Binder mutations against a bacterial UBC core domain-containing protein

An arginine stood out at this site on a bacterial UBC core domain-containing protein, projecting from a helix beside a stretch of nonpolar side chains. A 64-residue minibinder was modelled across that surface, and a script chose mutations to it, each step starting from the running best. Every structure described here, and every gain, loss or lack of effect, came from computation rather than measurement.

Target sequence: MSLLDSEVGKRRLLTIEIPVIERYNEGRDPDFRIRAHRVGAALVLSYRLKPGHNVYEMETRLVSSYPTVPPETRVLTALKHCPHLLEGQTMCLWRQGSTRTTSRWDPSRFTCIFAIQAAWRWLACYEIWHETGEWPLPEAK

Starting binder sequence: MKPELIDKFTSPLDGEIRVVQVFKYPDGKVKIEVFNEDDLDTPVYKIIPKDPEIADVLIDILKN

That arginine, target R11, began with a salt bridge to binder D14 and a hydrogen bond to binder Y45. Along the helix, target L14, T15, I18 and P19 were covered by Y45 and I47 from the binder's fourth strand and by I54 and L58 from its helix. Around this patch, binder K50 paired with target E26 and binder E53 with target R35.

Step 1. N64→E, at the binder's C-terminus, left computed binding about the same. The asparagine had only grazed target K10 and R38. The glutamate formed a salt bridge with R38 and a backbone hydrogen bond to K10, but it also brought its negative charge near target D5. Attraction and repulsion may have cancelled on this mixed surface. The starting design remained the running best.

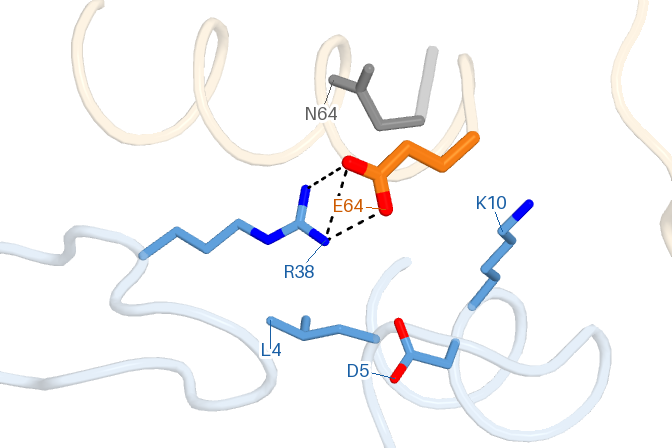
N64→E beside target L4, D5, K10 and R38, with the old side chain in gray, the new one in orange and the target's residues in blue. Each close-up shows one of several predicted models, with close polar atoms joined by dashes; only those that persist from model to model count as bonds in the text.

Step 2. K50→A/I54→K was predicted to destabilize the complex severely. Binder K50, in a loop, had made a salt bridge with target E26 and a backbone hydrogen bond to E22, while binder I54 had rested against target I18 and E22. The variant could not be placed reliably, so its contacts were unknown. Removing a charge pair and putting lysine against a nonpolar patch were both plausible costs, but their effects could not be separated. Neither mutation was kept.

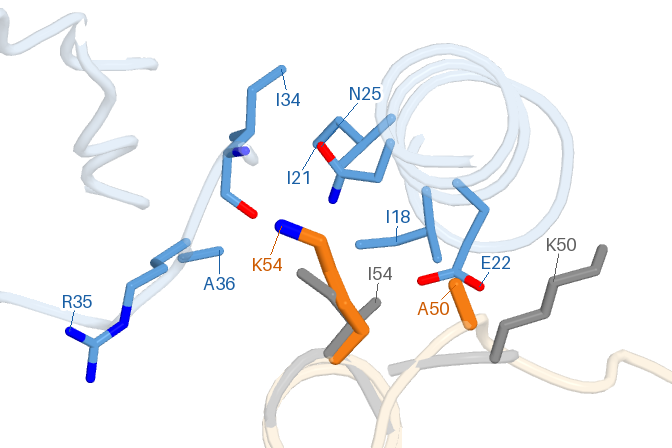
K50→A/I54→K, with the variant overlaid on the earlier design's pose, near target I18, I21, E22, N25 and R35.

Step 3. With Y25→L/I47→V, predicted affinity was lower. Binder Y25, on the second strand, had no consistent contact with the target, whereas I47 had lain against target I18 and P19. No dependable binding arrangement emerged for the variant. The shorter valine might have covered less of the helix, or losing the tyrosine might have disturbed the binder's own fold; this step alone could not distinguish the two. The pair was dropped.

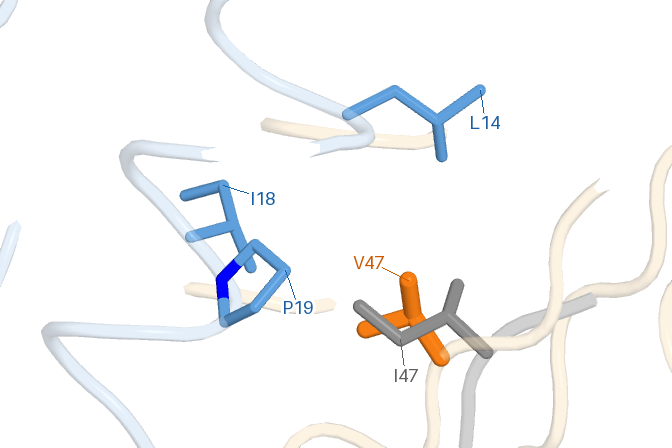
I47→V with target L14, I18 and P19.

Step 4. D51→Y, in the loop before the binder's helix, made little difference to predicted affinity. The aspartate had been at the fringe of target E22, N25 and I34. The tyrosine leaned on target N25 and R33 and hydrogen-bonded to the N25 backbone. These added contacts lay at the rim of the site, where competition from water may have limited their value. The running best kept D51.

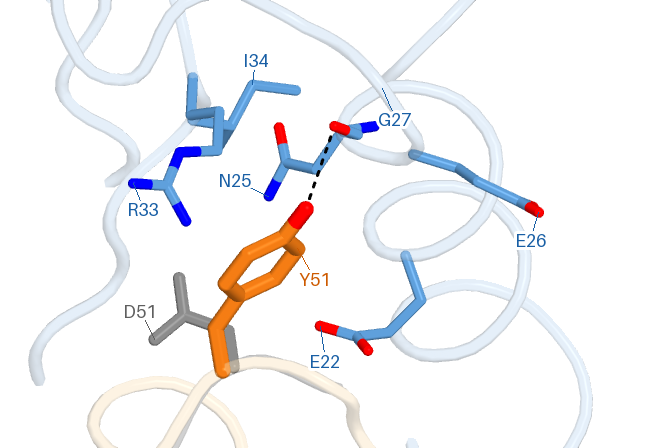
D51→Y among target E22, N25, E26, R33 and I34.

Step 5. V57→L, on the binder's helix, was predicted to stabilize the complex. The valine had sat against target H37, whereas the leucine reached A36 and L43 on the target's strands. Its extra length probably let it find more fully nonpolar partners, and leucine also tends to suit a helix better than valine does. This variant became the running best.

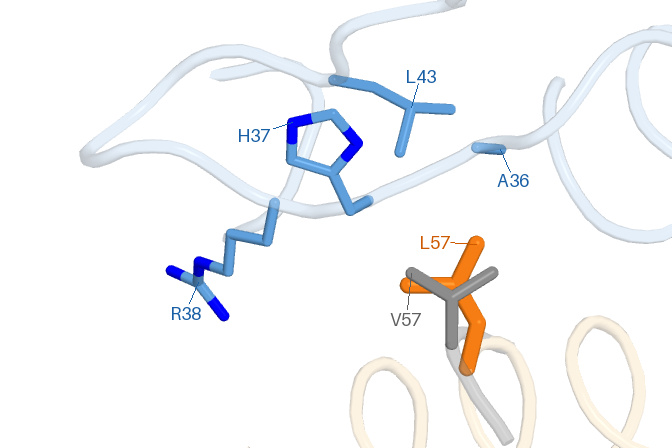
V57→L facing target A36, H37, R38 and L43.

Step 6. D60→N, a turn farther along the binder's helix, sent computed binding down. The aspartate had made only marginal contact with target R38, and the asparagine made no lasting contact at all. Since the two side chains are close in size and shape, the likeliest loss was the negative charge, which can attract an arginine even without a close salt bridge. D60 was retained.

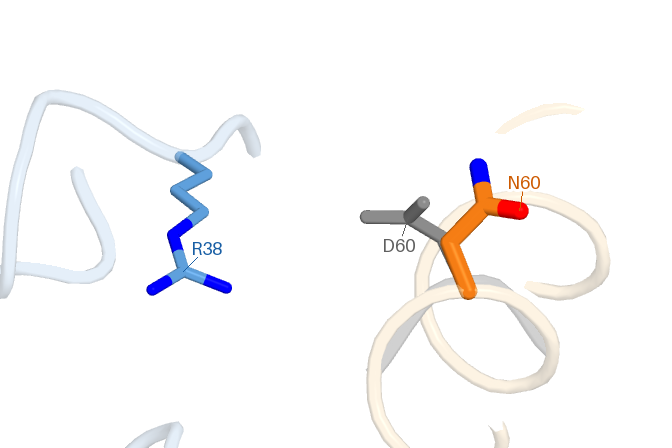
D60→N near target R38.

Step 7. P12→A, on the binder's first strand, was predicted to bind about as well as the running best. Proline and alanine both rested on target E7, which suggested that a small side chain was enough for this contact and that the ring added little. The mutation was not carried forward.

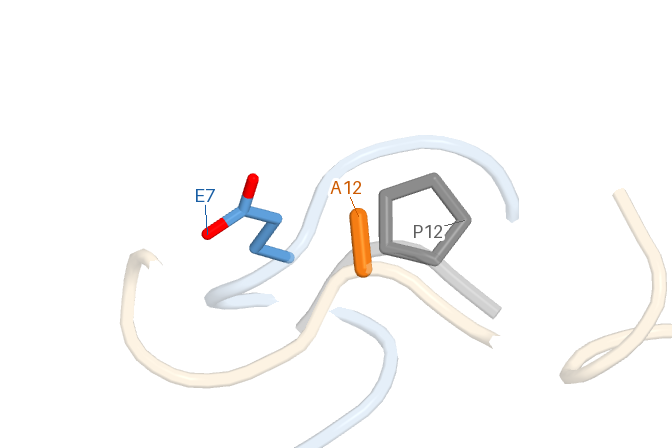
P12→A next to target E7.

Step 8. N64→Y made predicted affinity much lower. The binder's terminal asparagine had only brushed target K10 and R38, and the tyrosine variant gave no trustworthy pose from which to read new contacts. Glutamate had been tolerated here in step 1, so the bulky ring may have been a poor match for this charged corner, although the contacts did not account for so large a loss. N64 stayed.

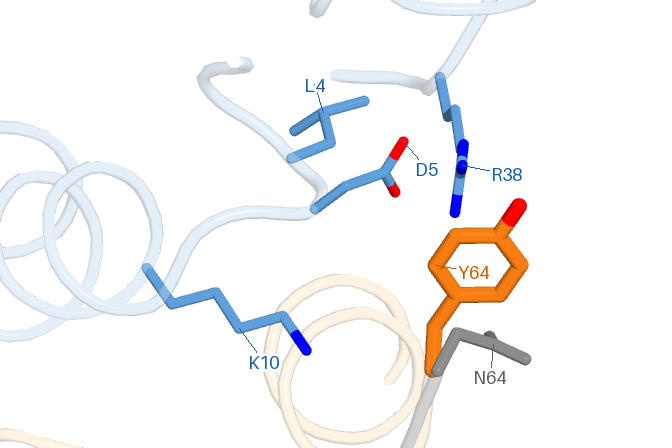
N64→Y with target L4, D5, K10 and R38.

Step 9. I48→H, on the binder's fourth strand, was predicted to bind worse. Both side chains merely skimmed target E22, and the differences appeared elsewhere: binder I47 lost its packing against target P19, binder I54 against target I18, and binder L58 against target L14. The isoleucine may therefore have helped hold strand and helix in position over the nonpolar patch, a job the more polar histidine did less well. The mutation was discarded.

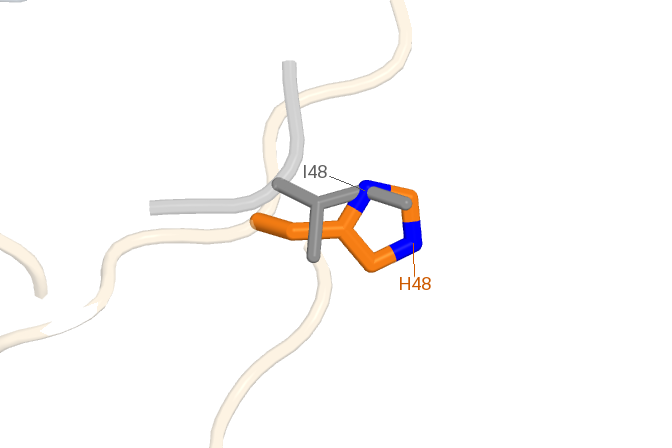
I48→H, with no target residue close enough to be drawn.

Step 10. With I54→L, on the binder's helix, computed binding went up. In the running best the isoleucine had pressed against target I18, while the leucine lay against target E22. That exchange of partners did not by itself explain the gain. Leucine has the same size but branches farther from the backbone, which may have suited both the binder's helix and the nonpolar stem of the glutamate. L54 joined L57 in the running best.

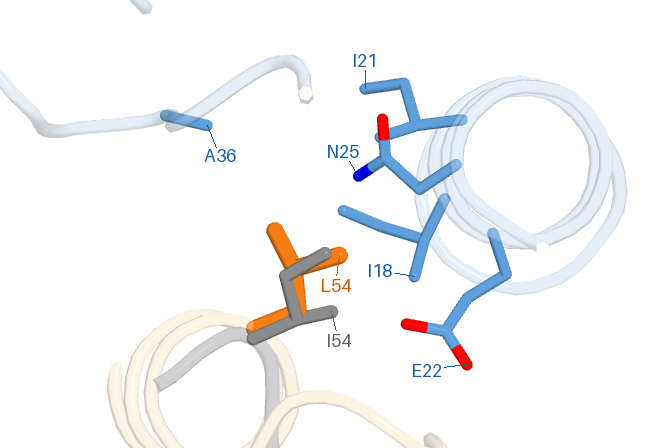
I54→L among target I18, I21, E22, N25 and A36.

Step 11. P49→L, at the end of the binder's fourth strand, was predicted to stabilize the complex greatly. The proline had scarcely reached target E22, but the leucine settled against both I18 and E22. Binder L54 also gained contact with target I21, while binder D51 lost a backbone hydrogen bond to target E22. Fuller burial of the target's nonpolar helix face probably outweighed that loss, and removing proline may also have relaxed the strand. L49 was carried forward.

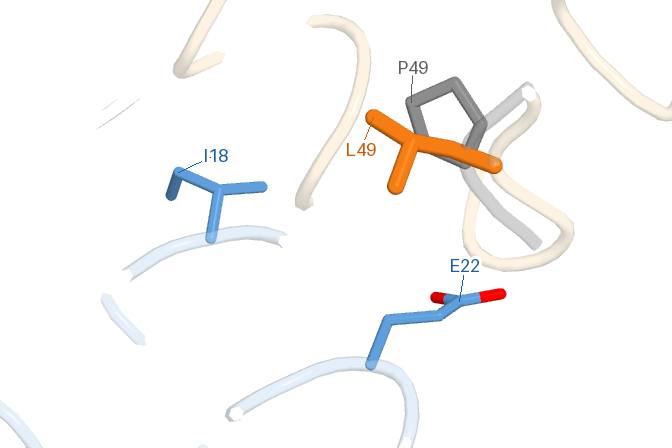
P49→L beside target I18 and E22.

Step 12. L49→I/K50→Q drove computed binding sharply down. Binder I49 still touched target I18 and E22, and Q50 kept the backbone hydrogen bond to E22, but the salt bridge with target E26 was gone. The binder also shifted. Its D51 regained a backbone hydrogen bond to target E22 and its L62 met target L14, while its P12 and G15 left target E7 and its D14 lost the salt bridge with target R11. Either the altered branching or the missing charge could have caused the movement, and the running best kept L49 and K50.

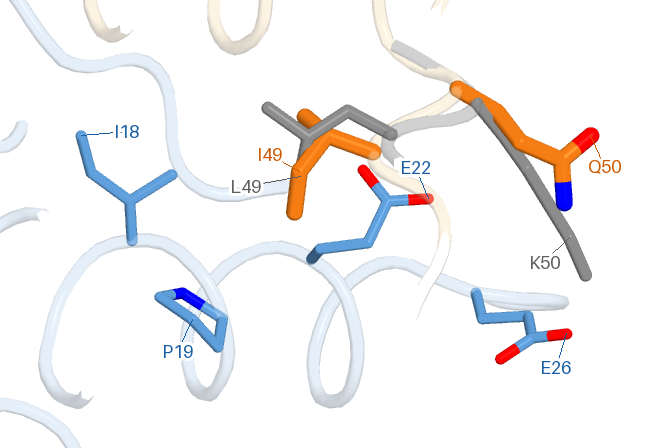
L49→I/K50→Q with target I18, P19, E22 and E26.

Step 13. For S11→M/I47→V, predicted affinity was higher. Binder S11, on the first strand, had made no regular contact, whereas the longer methionine lay against target K10. Binder V47 kept the isoleucine's contact with target P19 and added L14. Elsewhere, binder L13 gained packing against target E7, and binder I61 a backbone hydrogen bond to target K10. Neither mutation could be credited alone, particularly as I47→V had also been part of the loss in step 3, with a different partner and background. Both entered the running best.

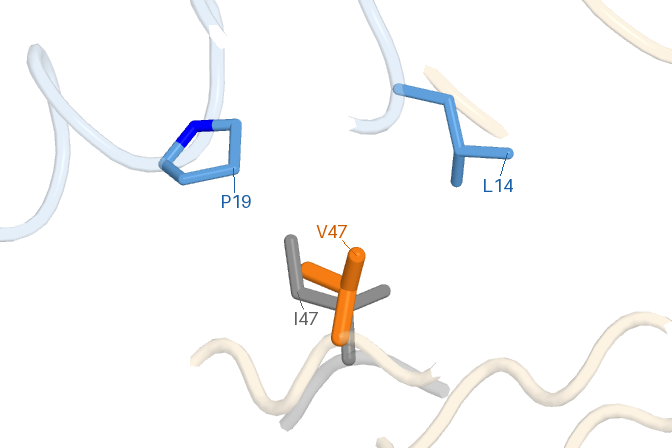
I47→V against target L14 and P19.

Step 14. D56→E, on the binder's helix, left predicted affinity essentially unchanged. Neither residue engaged the target consistently, and the charge was conserved, so the extra methylene presumably altered little that the target could sense. The running best kept D56.

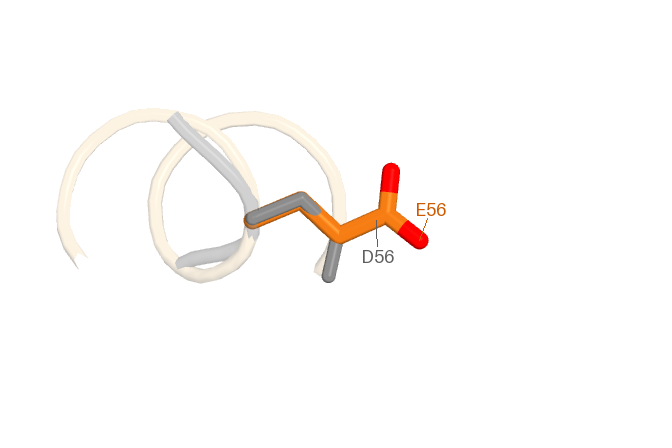
D56→E, with no target residue near enough to appear.

Step 15. K8→E/N36→A was predicted neither to stabilize nor to destabilize the complex appreciably. Binder position 8, on the first strand, and position 36, in a loop, had no persistent target contact before or after. Lying outside the interface probably explained why the pair was tolerated despite a charge reversal. It was not adopted.

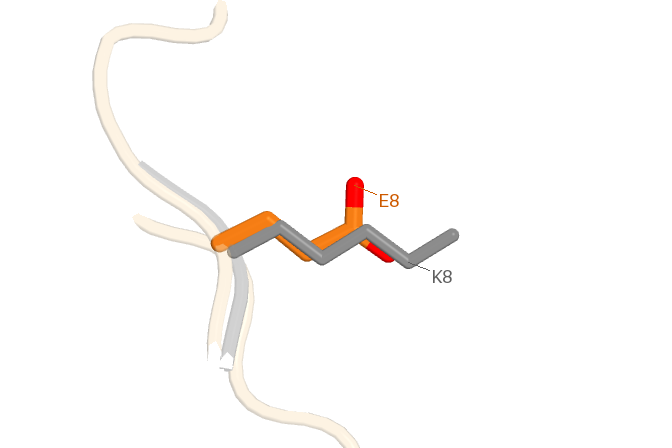
K8→E, with no target residue within drawing range.

Step 16. Y45→R, on the binder's fourth strand, was predicted to bind far worse. The tyrosine had spread across target R11, L14 and T15, whereas the arginine found no stable partner. Binder F9 took over those same target residues, while binder P12 lost target E7 and binder L13 lost target E7 and R11, pointing to a rearranged interface. The likely cause was the exchange of a broad aromatic surface for a positive charge that target R11 would repel. Y45 was retained.

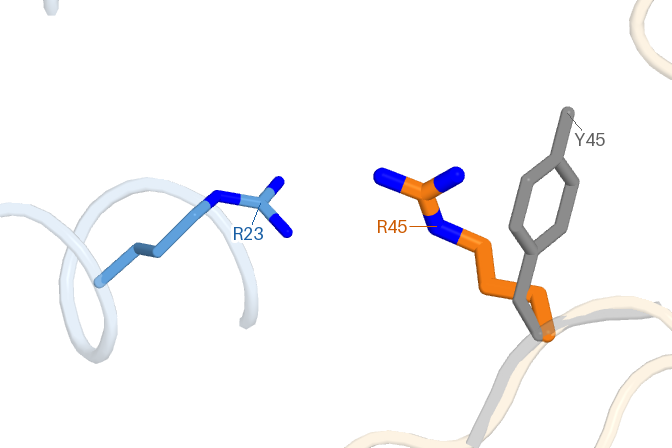
Y45→R, with the old binder overlaid on the new pose and target R23 drawn.

The best design overall was the one from step 13, carrying S11→M/I47→V/P49→L/I54→L/V57→L. Its predicted affinity was much higher than that of the starting design, and its interface was modelled with confidence.

Final binder sequence: MKPELIDKFTMPLDGEIRVVQVFKYPDGKVKIEVFNEDDLDTPVYKVILKDPELADLLIDILKN

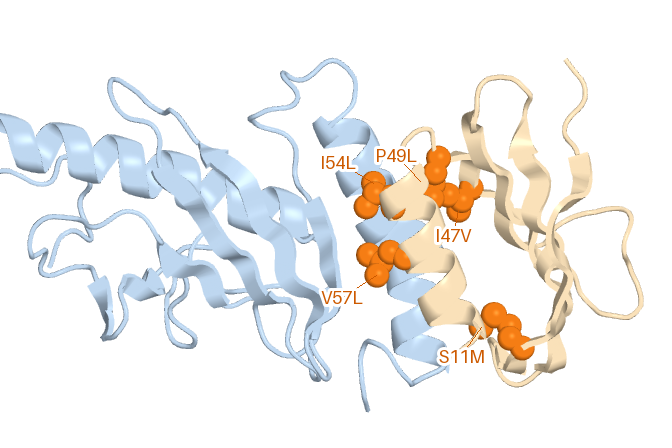
The whole final complex, with the target in pale blue, the binder in pale orange and the side chains that differ from the start as orange spheres.

Taken together, the predictions favored continuous nonpolar cover of the target's helix and the neighbouring strands. Leucine suited binder position 49 against target I18 and E22, position 54 against I21 and E22, and position 57 against A36 and L43. Each of these was supported by a single mutation, with the largest predicted gain at 49. Binder Y45 over target R11, L14 and T15 and an aliphatic residue at 47 beside target P19 extended the cover. Binder L58 and I61 completed it but were never varied, and M11 was tested only together with V47.

Around that core, the favored design matched the target's charges, with binder D14 opposite R11, K50 opposite E26 and E53 opposite R35. None of those salt bridges was tested in isolation, though both variants lacking K50 fared far worse, and the lone mutation of binder D60 argued for an acid near target R38. Extra rim contacts from binder positions 51 and 64 brought no clear predicted benefit. The predictions argued against arginine at binder position 45, histidine at 48, asparagine at 60 and tyrosine at 64 and, less certainly because they came in pairs, against lysine at 54 and isoleucine at 49.